The site on this DUF3211 domain-containing protein from Sulfolobaceae poses a mixed chemical problem. Its largely helical surface sets aliphatic side chains among small hydroxyl groups and charges of both signs, so a minibinder must cover nonpolar atoms without stranding polar ones. All structures and changes in binding described here are computed, not measured.

Target sequence: MMVEEELLKPGEAQLKEMQPYIFDLIDQLNSILVQNEDLLTQNGLARRISVTLSIMTLHRYNPDIFMKEVWDDVLQILEELKKIPQVANQLNDLLADIEKLNELKKQSGI

Starting binder, 68 residues: SDSAVDARWMKKFVRFLRRNRDKFSSFPPAMQFLLYRILALADASGGEPTDELVAVLERFFRLVRRAR

Structure prediction before any mutation:
């Protein structure tokens, strides 16, 4: 019989380590949307970012699902934001969260 | 909504919600209600972004912004 706590705790520890970065990522992306809403609307991104923020928020307590189901959409949003010069200079904290989450994703194997 | 870009995004969002329906019970009740309504409206429209579906999506988006 497998040791229940040992098998569950490593996965839970990695998931818990992701959570503060996921929360901060949501906060950073929401701030970018609010601060730049008119420009992002003109670029056809405001509704897309709102959908992505909604999905991120729904999964903020479930990092395994977040990384499996949401992560690609977050990365696509980032690439579109980089194309807008006024917004691109606001992305440093968002990028830092993304780098940390990528590292944790690799360590977790998901 | 009346844009082709918006229709693609709504279809992706509805597909995402279907895959994650078993997780809805972990969300606040107001969000759960709107999520189930979004899925029911999408089923009725065959995936088309009707005015009613768009309105419920926008209400859900406003809740998400405030939940932060």
């Amino acid at each position: 019989m497998m040791v229940e706590e040992e098998l569950l705790k490593p996965g839970e520890a990695q998931l818990k380590e992701m959570q503060p970065y996921i929360f901060d990522l949501i906060d950073q992306l929401n701030s970018i949307l609010v601060q730049n809403e008119d420009l992002l609307t003109q670029n056809g991104l405001a509704r897309r970012i709102s959908v992505t923020l909604s999905i991120m928020t729904l999964h903020r307590y479930n990092p395994d699902i977040f990384m499996k189901e949401v992560w690609d959409d977050v990365l696509q949003i980032l690439e579109e934001l980089k194309k807008i010069p006024q917004v691109a200079n606001q992305l440093n904290d968002l990028l830092a969260d993304i780098e940390k989450l990528n590292e944790l994703k690799k360590q977790s194997g998901i | 909504s009346d844009s082709a870009v918006d229709a693609r995004w709504m279809k992706k969002f509805v597909r995402f919600l279907r895959r994650n329906r078993d997780k809805f019970s972990s969300f606040p009740p107001a969000m759960q209600f709107l999520l189930y309504r979004i899925l029911a409206l999408a089923d009725a429209s065959g995936g088309e972004p009707t005015d009613e579906l768009v309105a419920v999506l926008e209400r859900f988006f406003r809740l998400v912004r405030r939940a932060r």

With F to Y at position 27 and F to D at position 61, the modelled complex seems more loosely bound than the start. Originally, binder loop residue F27 rests on target L58, and F61 in binder helix 3 covers target S50, V51 and S54. The mutant cannot be placed reliably, and the two effects cannot be separated.

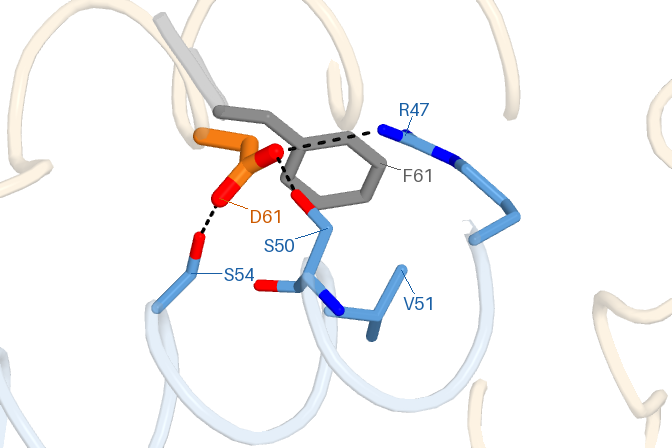
F to D at position 61, with the old side chain gray, the new one orange, and target R47, S50, V51 and S54 blue. The close-ups each come from a single predicted structure, whose polar contacts are dashed; the text goes by what most predictions agree on, which may be fewer bonds.

In the prediction, L to F at position 17 with K to E at position 23 appears to compromise binding. In binder helix 1, L17 grazes target L58 and K23 lies against target H59. No dependable pose emerges, so either the added bulk or the reversed charge could be responsible.

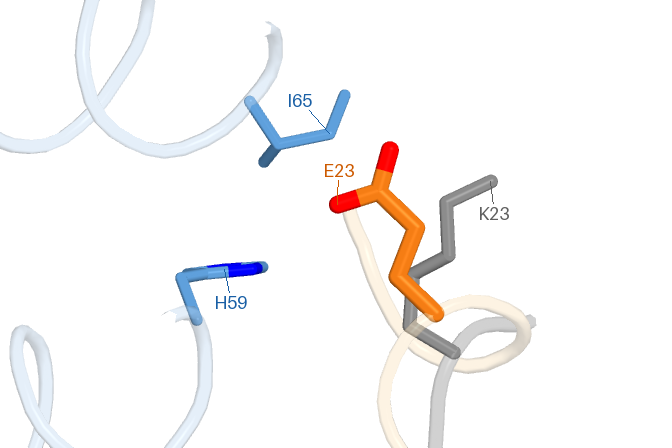
K to E at position 23, overlaid on the earlier pose, with target H59 and I65.

Against the target, F to N at position 61 makes for a worse predicted binder, with an uncertain pose. A small amide probably cannot replace the ring's cover of target S50, V51 and S54, a reading that also fits the earlier aspartate.

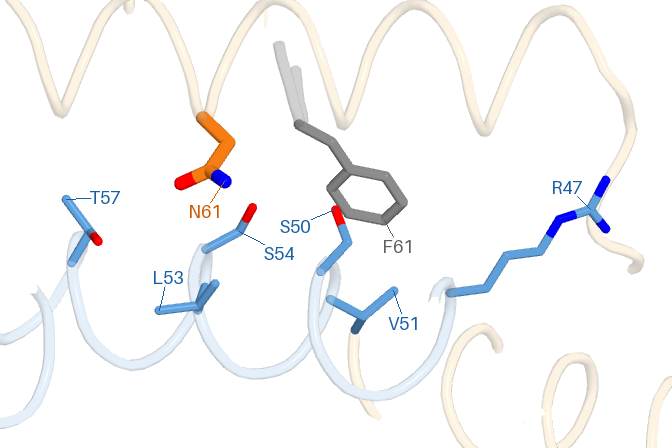
F to N at position 61, with target R47, S50, V51, L53, S54 and T57.

With D to L at position 2 and E to D at position 58, the modelled complex seems far more tightly bound. Binder L2 brushes target R47, whereas D2 had no steady partner, and binder D58 keeps the salt bridge to that arginine on a shorter side chain. Elsewhere, binder S26 gains a backbone hydrogen bond with target R60, and binder R65 meets target V34. Neither substitution can be credited alone, and both pass into the running best.

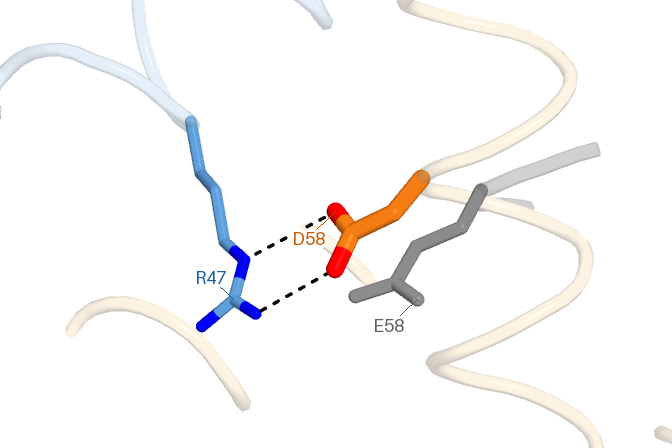
E to D at position 58, with target R47.

By computation, R to N at position 68 appears to boost binding. The binder's last residue gives up a salt bridge with target D27, stays against target N30 and adds target I26, while the hydrogen bond from binder S26 disappears. A compact, neutral side chain may fit this spot more closely. The substitution is carried forward.

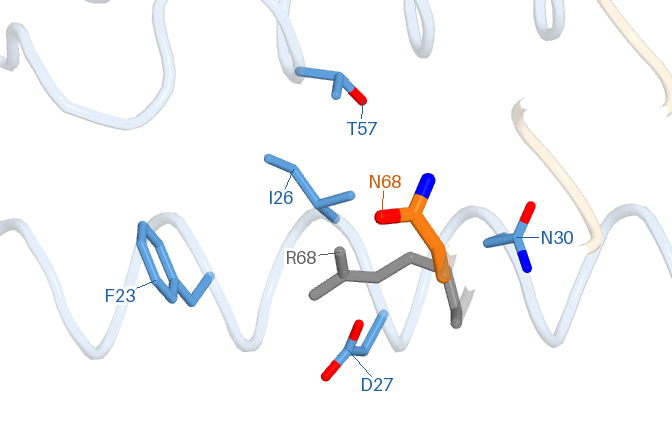
R to N at position 68, with target F23, I26, D27, N30 and T57.

N to G at position 20 makes for a far worse predicted binder. In the running best, binder N20 leans on target L58, whereas the mutant has no clear placement. Glycine removes that side chain and may also loosen helix 1.

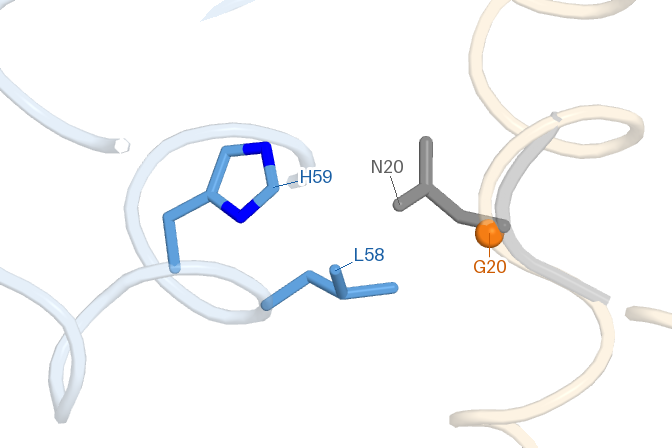
N to G at position 20, overlaid on the earlier pose, with target L58 and H59.

With N to Q at position 68, the modelled complex seems about as tightly bound. Both amides sit against target I26 and N30, so the extra methylene apparently adds little. The running best retains N68.

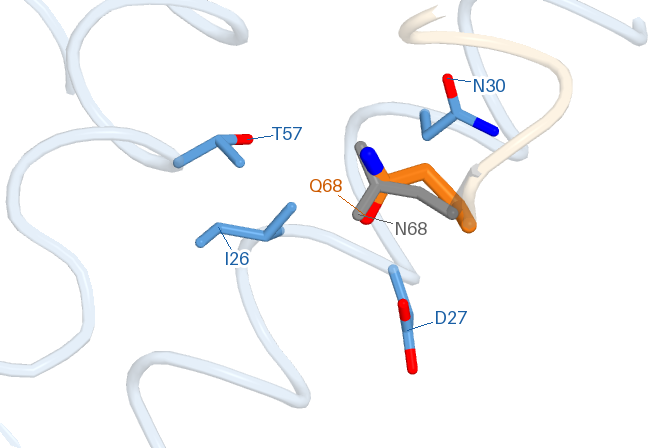
N to Q at position 68, with target I26, D27, N30 and T57.

In the model, D to W at position 6 appears to compromise binding severely. D6 in binder helix 1 lies against target R47 and forms a salt bridge with it. The mutant's pose is unresolved, plausibly because a bulky, neutral indole cannot supply that charge pairing.

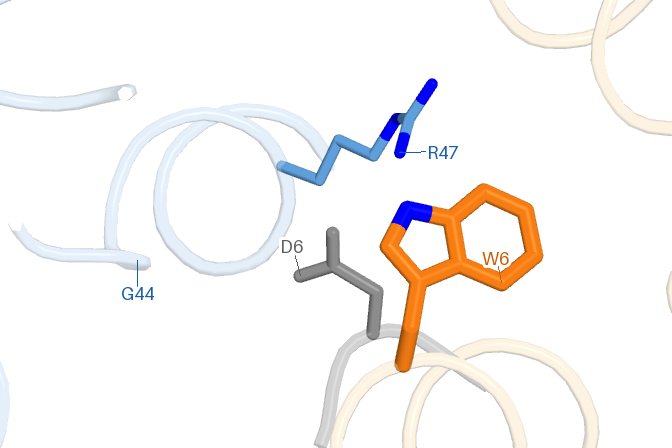
D to W at position 6, overlaid on the earlier pose, with target G44 and R47.

Together, F to V at position 13 and R to Y at position 65 make for a far worse predicted binder. Binder F13 covers target V51, S54 and I55. Binder R65 contacts target L33 and V34, pairs with E37, and forms a hydrogen bond to S50 and a backbone hydrogen bond with N30. With no trustworthy pose for the mutant, the loss could stem from either set of contacts.

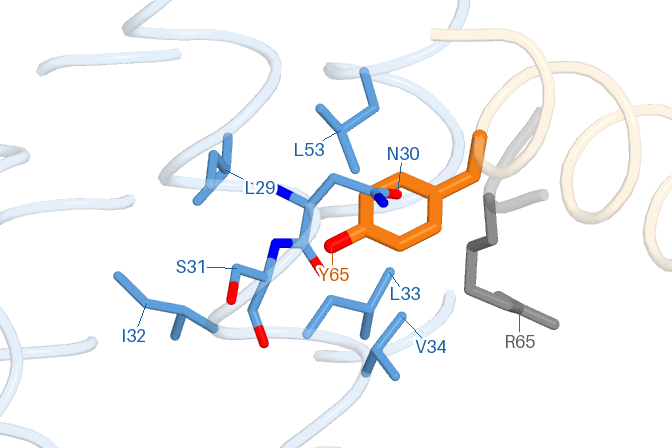
R to Y at position 65, overlaid on the earlier pose, with target L29 through V34 and L53.

With M to F at position 31, the modelled complex seems more tightly bound. M31 in binder helix 2 has no lasting contact, but the ring reaches target T57 and L58, probably offering their methyl groups a broad, rigid face. Binder F60 and V64 also settle onto target S54, and binder N68 gains a hydrogen bond to target T57. In exchange, binder N20 and K23 leave target L58, and binder R65 loses its hydrogen bond to target S50. F31 joins the running best.

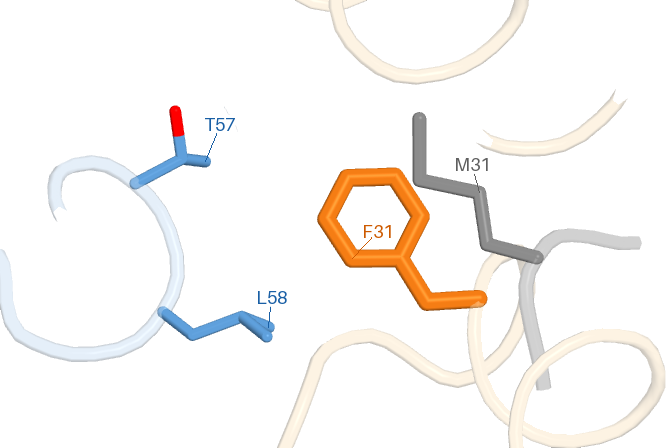
M to F at position 31, with target T57 and L58.

By prediction, L to G at position 17 appears to be neutral. A glancing contact with target L58 vanishes, while binder L35 closes onto that leucine and binder V64 onto target T57, perhaps compensating. The running best keeps L17.

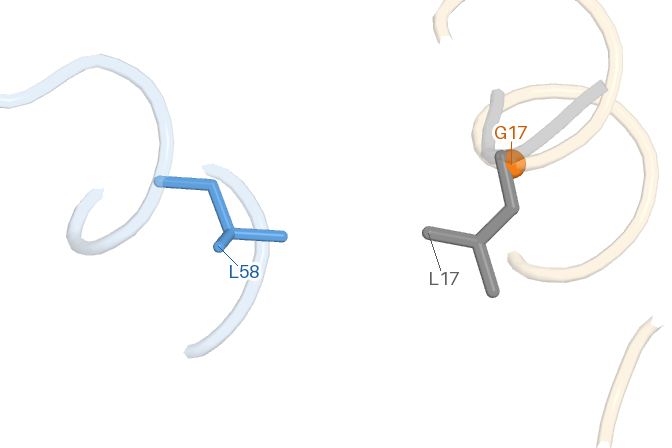
L to G at position 17, with target L58.

Against the target, F to L at position 13 with S to G at position 25 makes for a worse predicted binder. Binder L13 still meets target V51, S54 and I55, and position 25 has no steady contact before or after. The contacts therefore do not explain the loss, though thinner cover or a more flexible helix end might.

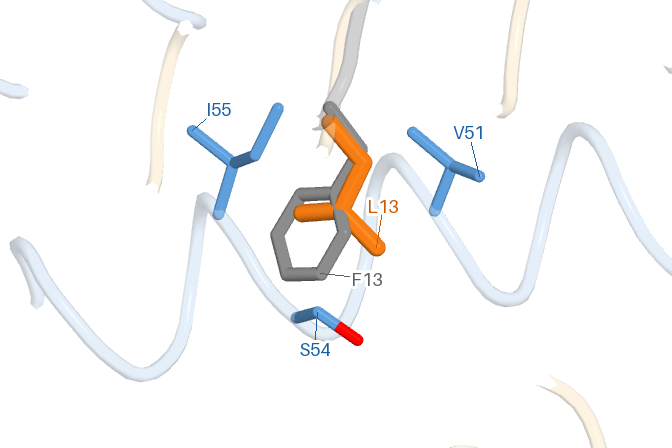
F to L at position 13, with target V51, S54 and I55.

With L to I at position 35, the modelled complex seems far more loosely bound. L35 in binder helix 2 only skims target L58, and I35 has no steady contact. Binder F31, one turn away, loses both target T57 and L58, although binder F13 gains L58 and binder R65 regains its hydrogen bond to target S50. Branching close to the backbone may disturb how helix 2 presents its ring.

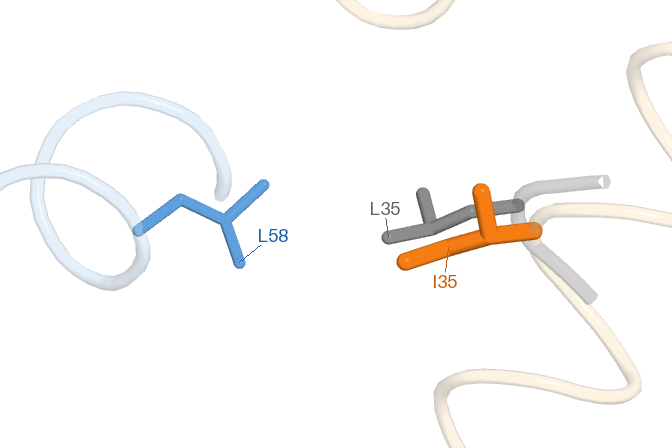
L to I at position 35, with target L58.

In the calculation, L to W at position 17 with F to M at position 27 appears to compromise binding severely. Both original residues touch target L58, binder L17 only lightly, and the mutant finds no reliable pose. Crowding by tryptophan and loss of the loop's ring are both plausible causes.

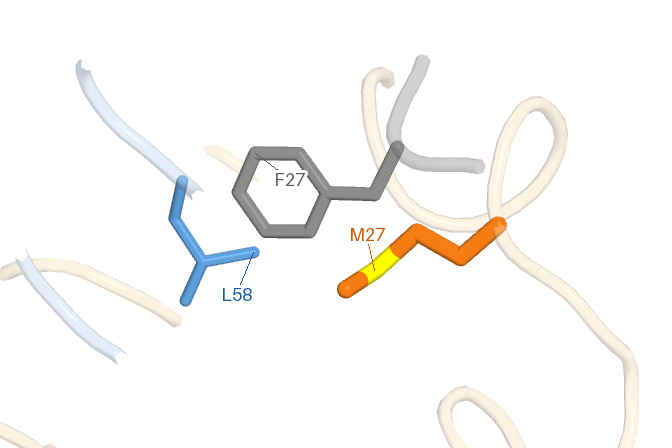
F to M at position 27, with target L58.

V to Y at position 54 makes for a far worse predicted binder, whose placement is uncertain. V54 in binder helix 3 has only marginal contact with target R47, too little to explain the result. The larger ring may crowd the salt bridges to that arginine or the binder's own fold.

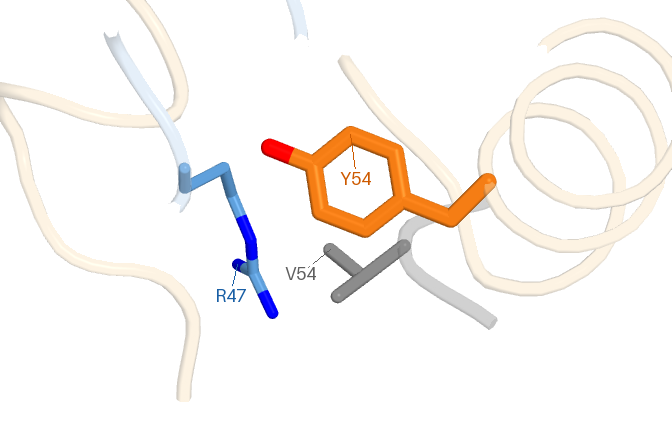
V to Y at position 54, with target R47.

With K to A at position 12, the modelled complex seems far more loosely bound and lacks a well-defined pose. K12 in binder helix 1 forms a salt bridge with target D73. Alanine has neither the reach nor the charge, which suggests that this pair helps anchor the helix.

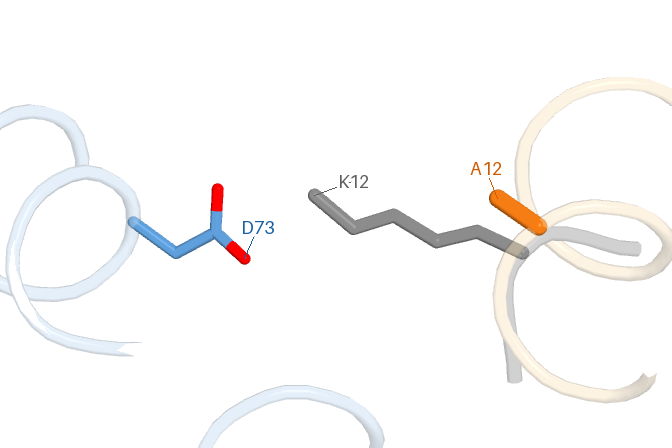
K to A at position 12, overlaid on the earlier pose, with target D73.

In the prediction, V to H at position 64 appears to weaken binding greatly. Histidine keeps the valine's contact with target S54, adds target L53 and forms a hydrogen bond to target T57, while binder R65 recovers its bond to target S50. However, binder F31 comes off target T57 and L58, and binder F60 off target S54. The new contacts apparently do not repay the lost aromatic packing.

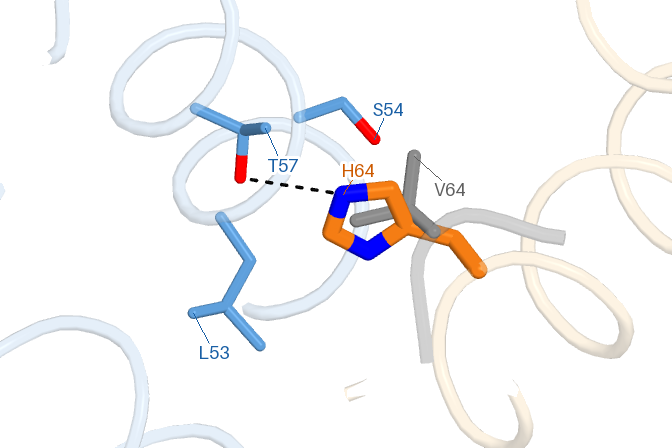
V to H at position 64, with target L53, S54 and T57.

The best design overall carries D to L at position 2, M to F at position 31, E to D at position 58 and R to N at position 68. It is predicted to bind far better than the start, with a confidently modelled interface.

Final sequence: SLSAVDARWMKKFVRFLRRNRDKFSSFPPAFQFLLYRILALADASGGEPTDELVAVLDRFFRLVRRAN

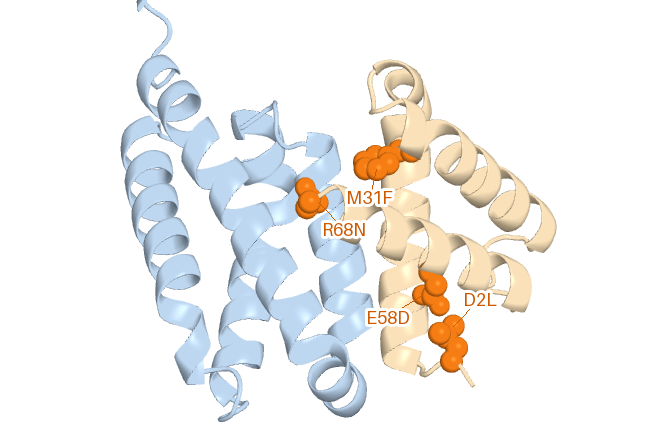
The final complex, with the target pale blue, the binder pale orange and side chains that differ from the start as orange spheres.

The predictions favor a binder that lays aromatic side chains along the target helix from S50 to H59. Binder F13 and F61 flank target V51, binder F16, F27 and F31 gather around target L58, and binder F60 and the small, nonpolar V64 cover target S54. Among these rings, single substitutions support F31 and F61 most directly.

Around this center, the models favor complementary charges: binder D6 and D58 for target R47, binder K12 for target D73 and, on the evidence of contacts, binder R19 and R65 for target E69 and E37. At binder position 68, either neutral amide suits target I26 and N30. The predictions disfavor small polar residues at binder position 61, removal of the charge at 6 or 12, glycine at 20 and tyrosine at 54. They also disfavor substitutions such as isoleucine at 35 or histidine at 64, which draw binder F31 off the target even as other contacts form.